# Designing a minibinder against a bacterial cytochrome c domain protein

The target is a bacterial protein containing a cytochrome c domain, possibly shown only in part.

Target sequence: MRWLVTVWLIGTGLLAAPAWGQQASPAVQRGKAVFHATGGCGCHTDVKNKGPFMAGGRPIATPFGNVYATNITPDTETGIGSWSEQDFINAMTKGIGPDSKHYFPVFPYTSFTRMTRQDLLDLRAYLLSISPVRQANQPNTLRFPFGWRGGLSGWKWLYLRTGPLQPDAAQSAEWNRGAYLVNAQAHCGECHTPRNFMGGLKTSMRYAGAVEGPEGQLAPNITPDEATGIGDWTIADVVWYLQTGLKPDGDDTQGLMSEVIEHGYQHMPEADLRAMAVYLRSLEPIVNKVEPKDK

The 74-residue starting binder: GLTDSEQLDALYDWMDDAIDNIDMDSDDARDLALLAAYFYARNGKTEQFEEVLSRLAPLMSDEDKQRVEDVANS

In silico complex, binder last:
Amino acid sequence: MRWLVTVWLIGTGLLAAPAWGQQASPAVQRGKAVFHATGGCGCHTDVKNKGPFMAGGRPIATPFGNVYATNITPDTETGIGSWSEQDFINAMTKGIGPDSKHYFPVFPYTSFTRMTRQDLLDLRAYLLSISPVRQANQPNTLRFPFGWRGGLSGWKWLYLRTGPLQPDAAQSAEWNRGAYLVNAQAHCGECHTPRNFMGGLKTSMRYAGAVEGPEGQLAPNITPDEATGIGDWTIADVVWYLQTGLKPDGDDTQGLMSEVIEHGYQHMPEADLRAMAVYLRSLEPIVNKVEPKDK
Amino acid sequence: GLTDSEQLDALYDWMDDAIDNIDMDSDDARDLALLAAYFYARNGKTEQFEEVLSRLAPLMSDEDKQRVEDVANS
Repeated sequence: MRWLVTVWLIGTGLLAAPAWGQQASPAVQRGKAVFHATGGCGCHTDVKNKGPFMAGGRPIATPFGNVYATNITPDTETGIGSWSEQDFINAMTKGIGPDSKHYFPVFPYTSFTRMTRQDLLDLRAYLLSISPVRQANQPNTLRFPFGWRGGLSGWKWLYLRTGPLQPDAAQSAEWNRGAYLVNAQAHCGECHTPRNFMGGLKTSMRYAGAVEGPEGQLAPNITPDEATGIGDWTIADVVWYLQTGLKPDGDDTQGLMSEVIEHGYQHMPEADLRAMAVYLRSLEPIVNKVEPKDK
Repeated sequence: GLTDSEQLDALYDWMDDAIDNIDMDSDDARDLALLAAYFYARNGKTEQFEEVLSRLAPLMSDEDKQRVEDVANS
């Protein structure tokens, strides 16, 4: 007789049991979130030549010559593994390495200086947790005076103001979170703000777009100007774009911006992306038509 | 490589060329003035930088001049 088939229901979904390696320290977990908000530090991986993760060697074309991204893996000889906490902070906030080498500002220390010390140390913890790669850095091929240490010291005196972003007490917590992410971690202004012939940001045009950025790529106007910027974009449109690279008209995104979305921004919490959108939408509109130079 | 003196001479030549192509009413000209004054204050009062600075000094505010004086005193 039938009646013995009733006990076949053994639990199948025991995905709550922890495996290993997924229990990174709290600092490493927070650091990974910071890493994503920076755009995934993608300039430090030479993806075109299938280079190792974060091992440097990627050439970055600028109007002043080529910069080669450095090895930021924990390798002690060729990466950052032998760097103290203060060495890392100085590199990120002042653009100066432990060997007293001055970094060219395509490494966005004019933005990263706005980060909190805790977020910088959490980012360091994450970078020290990735696989070490022994790969020596390549020298930059910058034109004078940008390849000279003395020239960069003058540039930094003129254009670099160190120190973390101070909250605006008149603004909401969401707005302040967005301001911090946009200005410090995500460094949107480094590409989306035009530069003068000395490489300094034109702060009166902050976020208004630029025709000449890293790799010679255009960076569109992200102020809320309706004609030339993102004035027609809703908060949801901005969040969707940062998650997917899809503009409200259905067009996709190419080049460096697609890389920072893929390796960074799409992995950010939706609340942080919303905060960024709230901040960008609150900016003063600036009329600036960004078009290819060849026409 | 070049000595610091040779680098400063090359910087002067770069600035002198930039003055020939700059709009003197622009923020760029003010920034160039500040940069020239920085190197003048930091590296002594050379005739080359004094000449560049004499053309550009009217663009500097009193606050700008105080910033440069702080460099000379540090």

The target site is largely hydrophobic. P145, G150, S153, G154, W155, W157, L158 and Y159 lie in helices, and F144, W148, N196, F197 and M198 in loops. Below, residues numbered above 74 are the target's, and the rest are the binder's.

All structures and outcomes are computed, and none has been confirmed by experiment. Each mutant is compared with the working design, the best so far, which changes only when a mutant beats it.

## Q7N, A10E and F39L

In helix 1, Q7 touches F144 and W148, and A10 touches F144. In helix 2, F39 covers G150, G151 and G154. Are these substitutions predicted to benefit target engagement?

Result: Yes, they are predicted to be beneficial, and this mutant becomes the working design. N7 and E10 keep the old partners, while L39 meets W148 and G150. M24 reaches F197, and D28 hydrogen-bonds to that residue's backbone. The binder may sit better against this loop, but no single substitution can be credited.

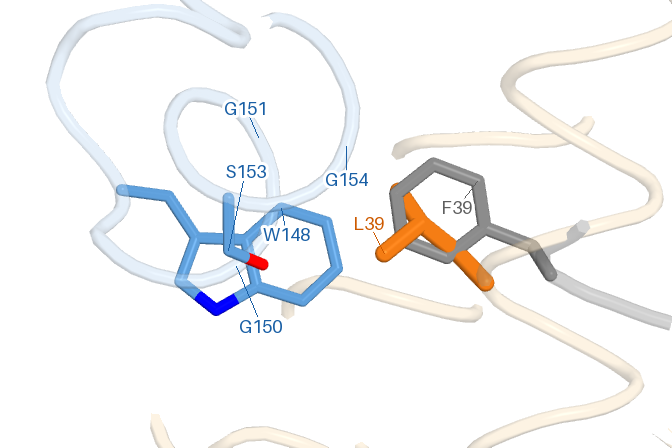
F39L near target W148, G150 and G154, with the old side chain gray, the new one orange and target residues blue. In every panel, a dashed line is a polar contact in that particular model; the text goes by what most predictions agree on, which may be fewer bonds.

## M24A

Loop residue M24 rests against F197. Does alanine weaken or strengthen the predicted association?

Result: It does neither. A24 makes no lasting target contact, while L35 picks up L158. The methionine contact seems dispensable, though the working design retains it.

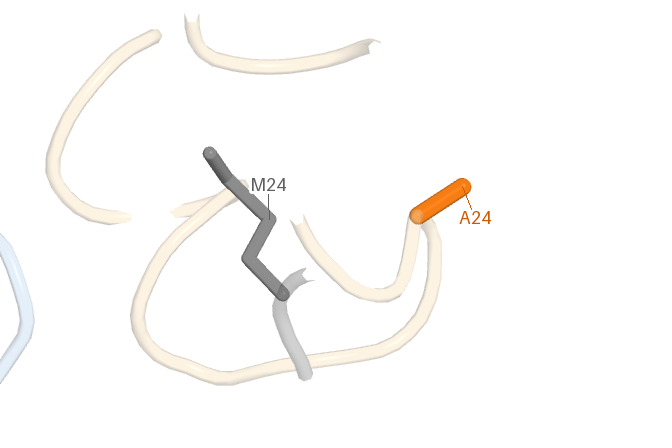
M24A, with the old binder overlaid on the new pose.

## E10I, D31F and Y38H

E10 touches F144. In helix 2, D31 hydrogen-bonds to Y159 and N196, and Y38 lies against G154 and W157. Do these substitutions improve predicted recognition?

Result: No, predicted recognition worsens. I10 keeps F144, F31 touches Y159 and M198, and H38 retains only W157. Phenylalanine cannot make aspartate's hydrogen bonds, a plausible cost, though the effects cannot be separated.

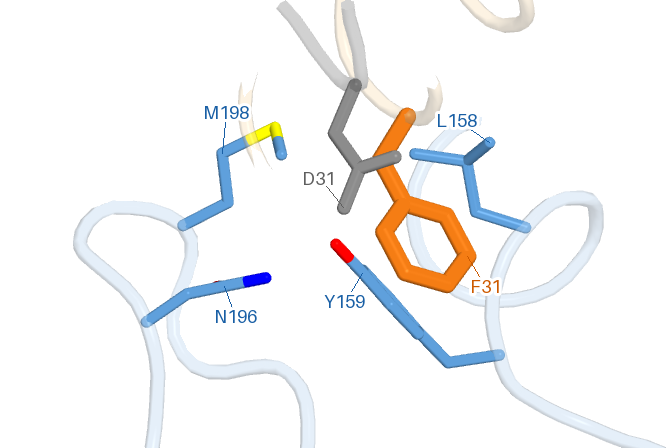
D31F beside target L158, Y159, N196 and M198.

## D4V

D4, in helix 1, hydrogen-bonds to W148. Does valine leave predicted binding better or worse?

Result: Worse. V4 has no persistent target contact, and I22 loses F197. Valine's side chain cannot accept a hydrogen bond, which probably explains the decline.

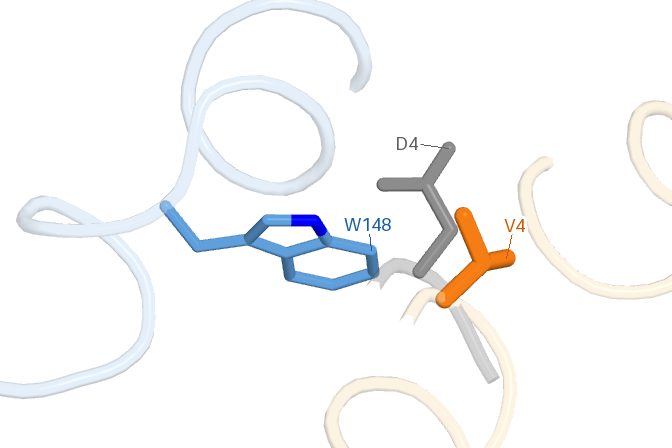
D4V beside target W148.

## M24W

M24 contacts F197 from the loop. With tryptophan here, is predicted binding increased, decreased or unchanged?

Result: Decreased. W24 finds no stable partner, and D28 loses its hydrogen bond to F197. Since alanine is tolerated, the ring's bulk is a likelier cause than the missing methionine contact.

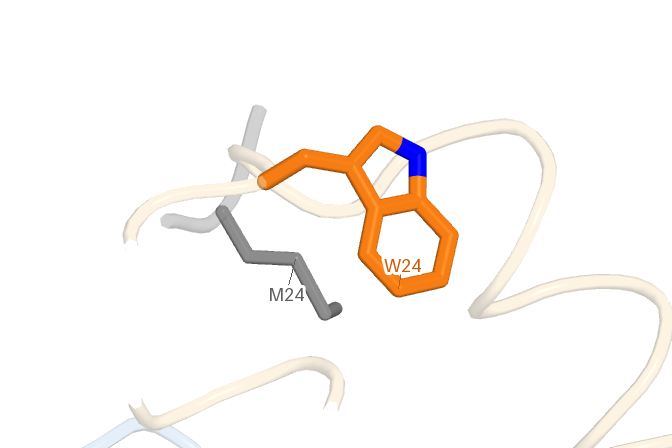
M24W, with the old binder overlaid on the new pose.

## R67V

R67, in helix 4, touches W157 and hydrogen-bonds to its backbone, close to the target's R161. If the binder carried valine here, would predicted binding get stronger?

Result: Yes, it is predicted to strengthen, and R67V joins the working design. V67 has no lasting target contact, but L11 regains P145 and W148, and L32 reaches F197. Relief of repulsion from R161 may outweigh the hydrogen bonds lost by R67 and D28.

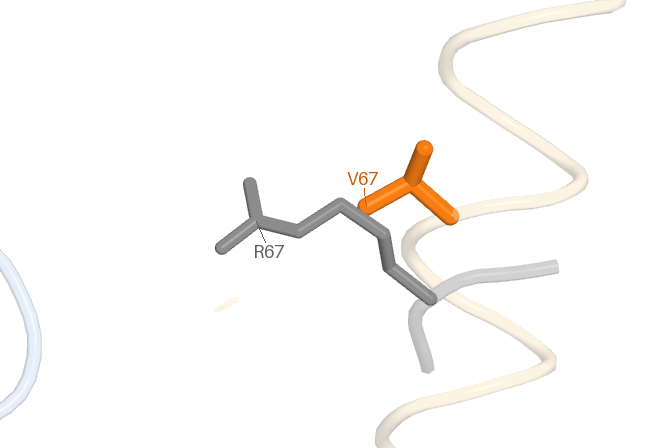
R67V, with the old binder overlaid on the new pose.

## A18E

A18, in helix 1, only grazes F197. Can glutamate be expected to benefit engagement?

Result: No, it is predicted to be detrimental. E18 does not settle against the target, and W14 loses M198. A larger, charged side chain probably suits this hydrophobic neighborhood poorly.

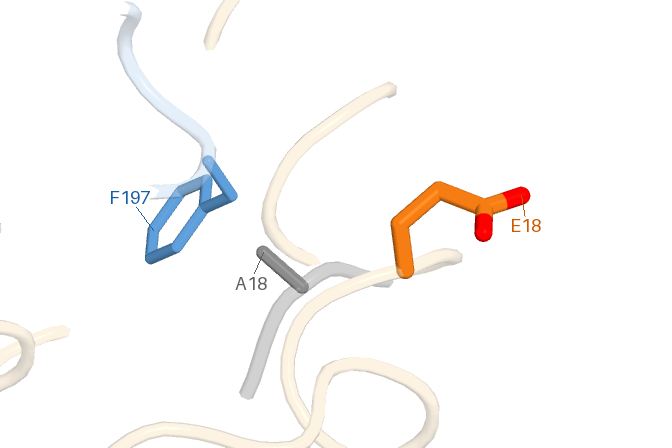
A18E beside target F197.

## L8G, W14R and I22L

In helix 1, L8 touches W148, and W14 contacts P145, F197 and M198. Loop residue I22 touches F197. Do these substitutions weaken or strengthen the predicted association?

Result: They weaken it greatly in the prediction, leaving no reliable placement of the binder. Glycine removes a side chain and can destabilize a helix, while arginine puts charge among nonpolar partners. Either could contribute, as could I22L.

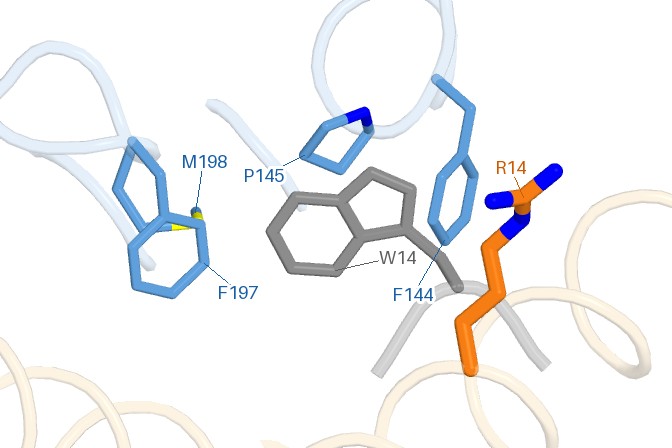
W14R with target F144, P145, F197 and M198.

## E10D, L11A and L34R

E10 touches F144, and its neighbor L11 contacts F144, P145 and W148. L34, in helix 2, meets W157 and L158. Does this mutant improve predicted recognition?

Result: No, predicted recognition worsens sharply. D10 keeps F144, A11 loses P145, and R34 keeps leucine's partners but brings positive charge near R161. Thinner packing and repulsion are both plausible causes.

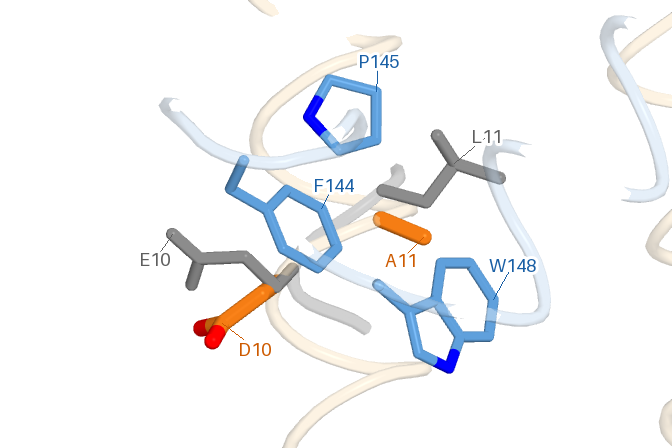
L11A and E10D beside target F144, P145 and W148.

## W14Y, M24L and S54N

W14 contacts P145, F197 and M198, and M24 touches F197. S54, in helix 3, has no regular target partner. Is predicted binding better or worse with these substitutions?

Result: Worse. Y14 loses M198, L24 keeps F197, and N54 remains off the interface. Tyrosine's smaller ring may cover the patch less fully, although its effect is not isolated.

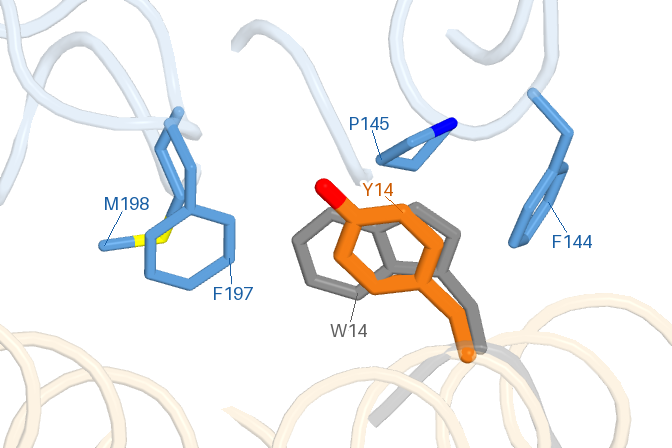
W14Y with target F144, P145, F197 and M198.

## I22V

I22 leans on F197 from the loop. With valine, is predicted binding increased, decreased or unchanged?

Result: Decreased. V22 still touches F197, and L35 gains M198, so the contacts do not explain the drop. The shorter side chain may fit less snugly.

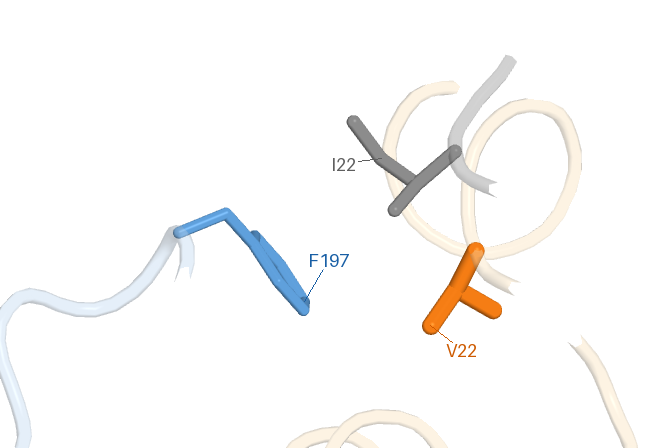
I22V beside target F197.

## L8V, Y38I and L39V

L8 touches W148, Y38 lies against G154 and W157, and L39 just brushes G150. If the binder carried these substitutions, would predicted binding get stronger?

Result: No, it is predicted to weaken greatly, and the binder's position becomes uncertain. All the new residues are beta-branched, which can strain helices, and Y38's flat ring is gone. Their individual costs are unknown.

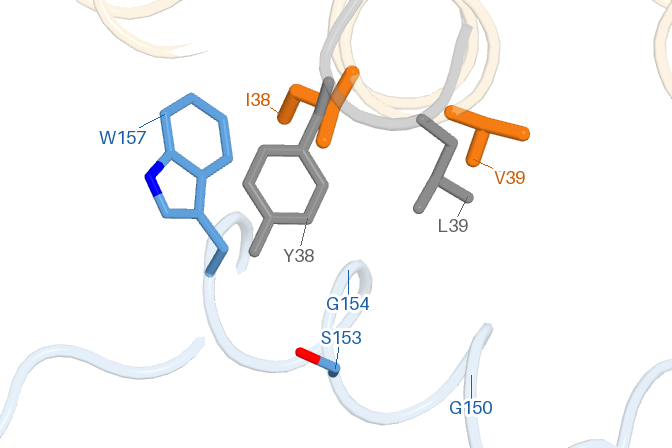
Y38I and L39V near target G150, S153, G154 and W157.

## N7W, D31W and Y38L

N7 touches F144 and W148. D31 contacts L158 and hydrogen-bonds to Y159 and N196, while Y38 meets G154 and W157. Can this combination be expected to benefit engagement?

Result: No, it is predicted to be strongly detrimental, with no dependable bound arrangement. Tryptophans may crowd spaces held by small polar residues, and leucine may poorly replace the tyrosine ring.

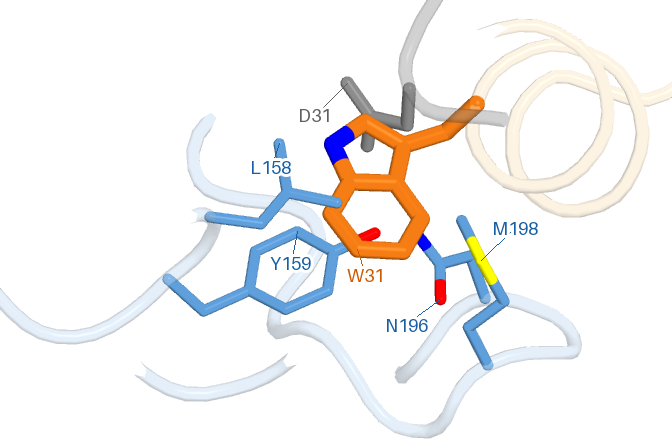
D31W overlaid on the earlier design's pose, near target L158, Y159, N196 and M198.

## M24F, L34I and Y38E

M24 touches F197, L34 meets W157 and L158, and Y38 covers G154 and W157. Do these substitutions weaken or strengthen the predicted association?

Result: They weaken it greatly in the prediction, despite a new salt bridge between D25 and the target's K202. F24 and I34 keep the old partners, but E38 loses G154. Replacing an aromatic ring with charge beside W157 is a likely contributor.

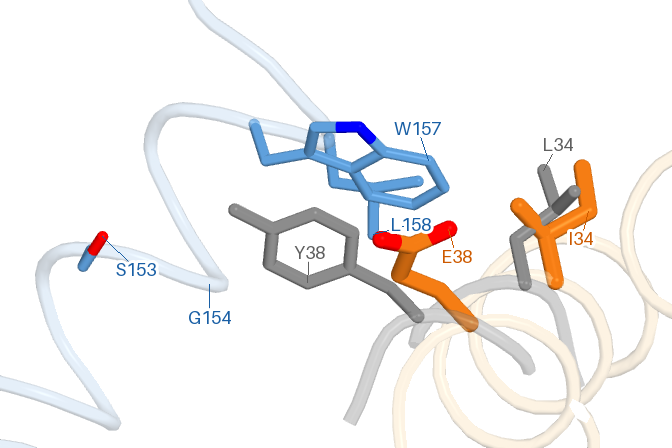
L34I and Y38E near target S153, G154, W157 and L158.

## L32Q

L32, in helix 2, contacts F197. Does glutamine improve predicted recognition?

Result: No, predicted recognition is far worse, and the binder cannot be placed with confidence. This lone substitution suggests that the position needs a nonpolar side chain, for meeting F197 or supporting the binder's own fold.

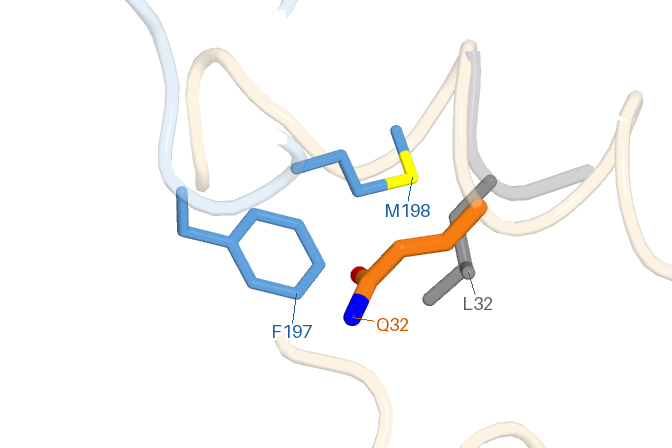
L32Q near target F197 and M198.

## The final design and the target's preferences

The best design carries Q7N, A10E, F39L and R67V. It is predicted to bind far better than the start, with a confidently modelled interface.

Final sequence: GLTDSENLDELYDWMDDAIDNIDMDSDDARDLALLAAYLYARNGKTEQFEEVLSRLAPLMSDEDKQVVEDVANS

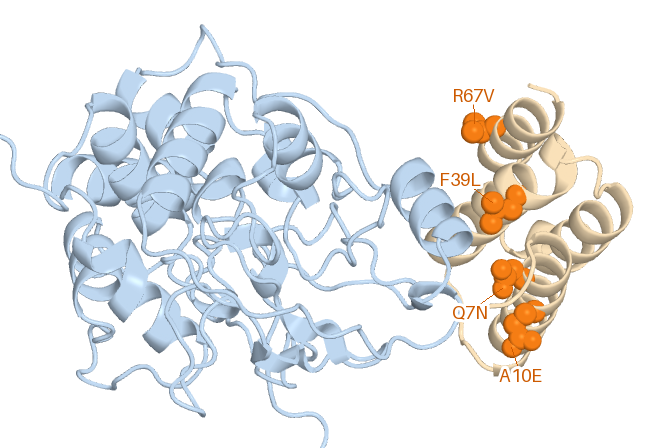
The final complex, with the target pale blue, the binder pale orange and side chains that differ from the start as orange spheres.

The predictions favor hydrophobic coverage of the target's exposed rings. Binder L8 and L11 serve the F144 and W148 patch, W14, I22 and L32 surround F197, and L34, Y38 and V71 meet W157. Single substitutions support leucine at 32 and isoleucine at 22. Large aromatics at 14 and 38, and leucines at 8, 11 and 34, also look preferable, though that evidence comes from combined substitutions.

Polar residues appear useful where they have partners. D31 hydrogen-bonds to Y159 and N196, and aspartate is favored over valine at 4, although its bond to W148 is not evident in the final model. Position 24 tolerates alanine. The predictions argue against tryptophan at 24, glutamate at 18, glutamine at 32, and positive charge near the target's R161.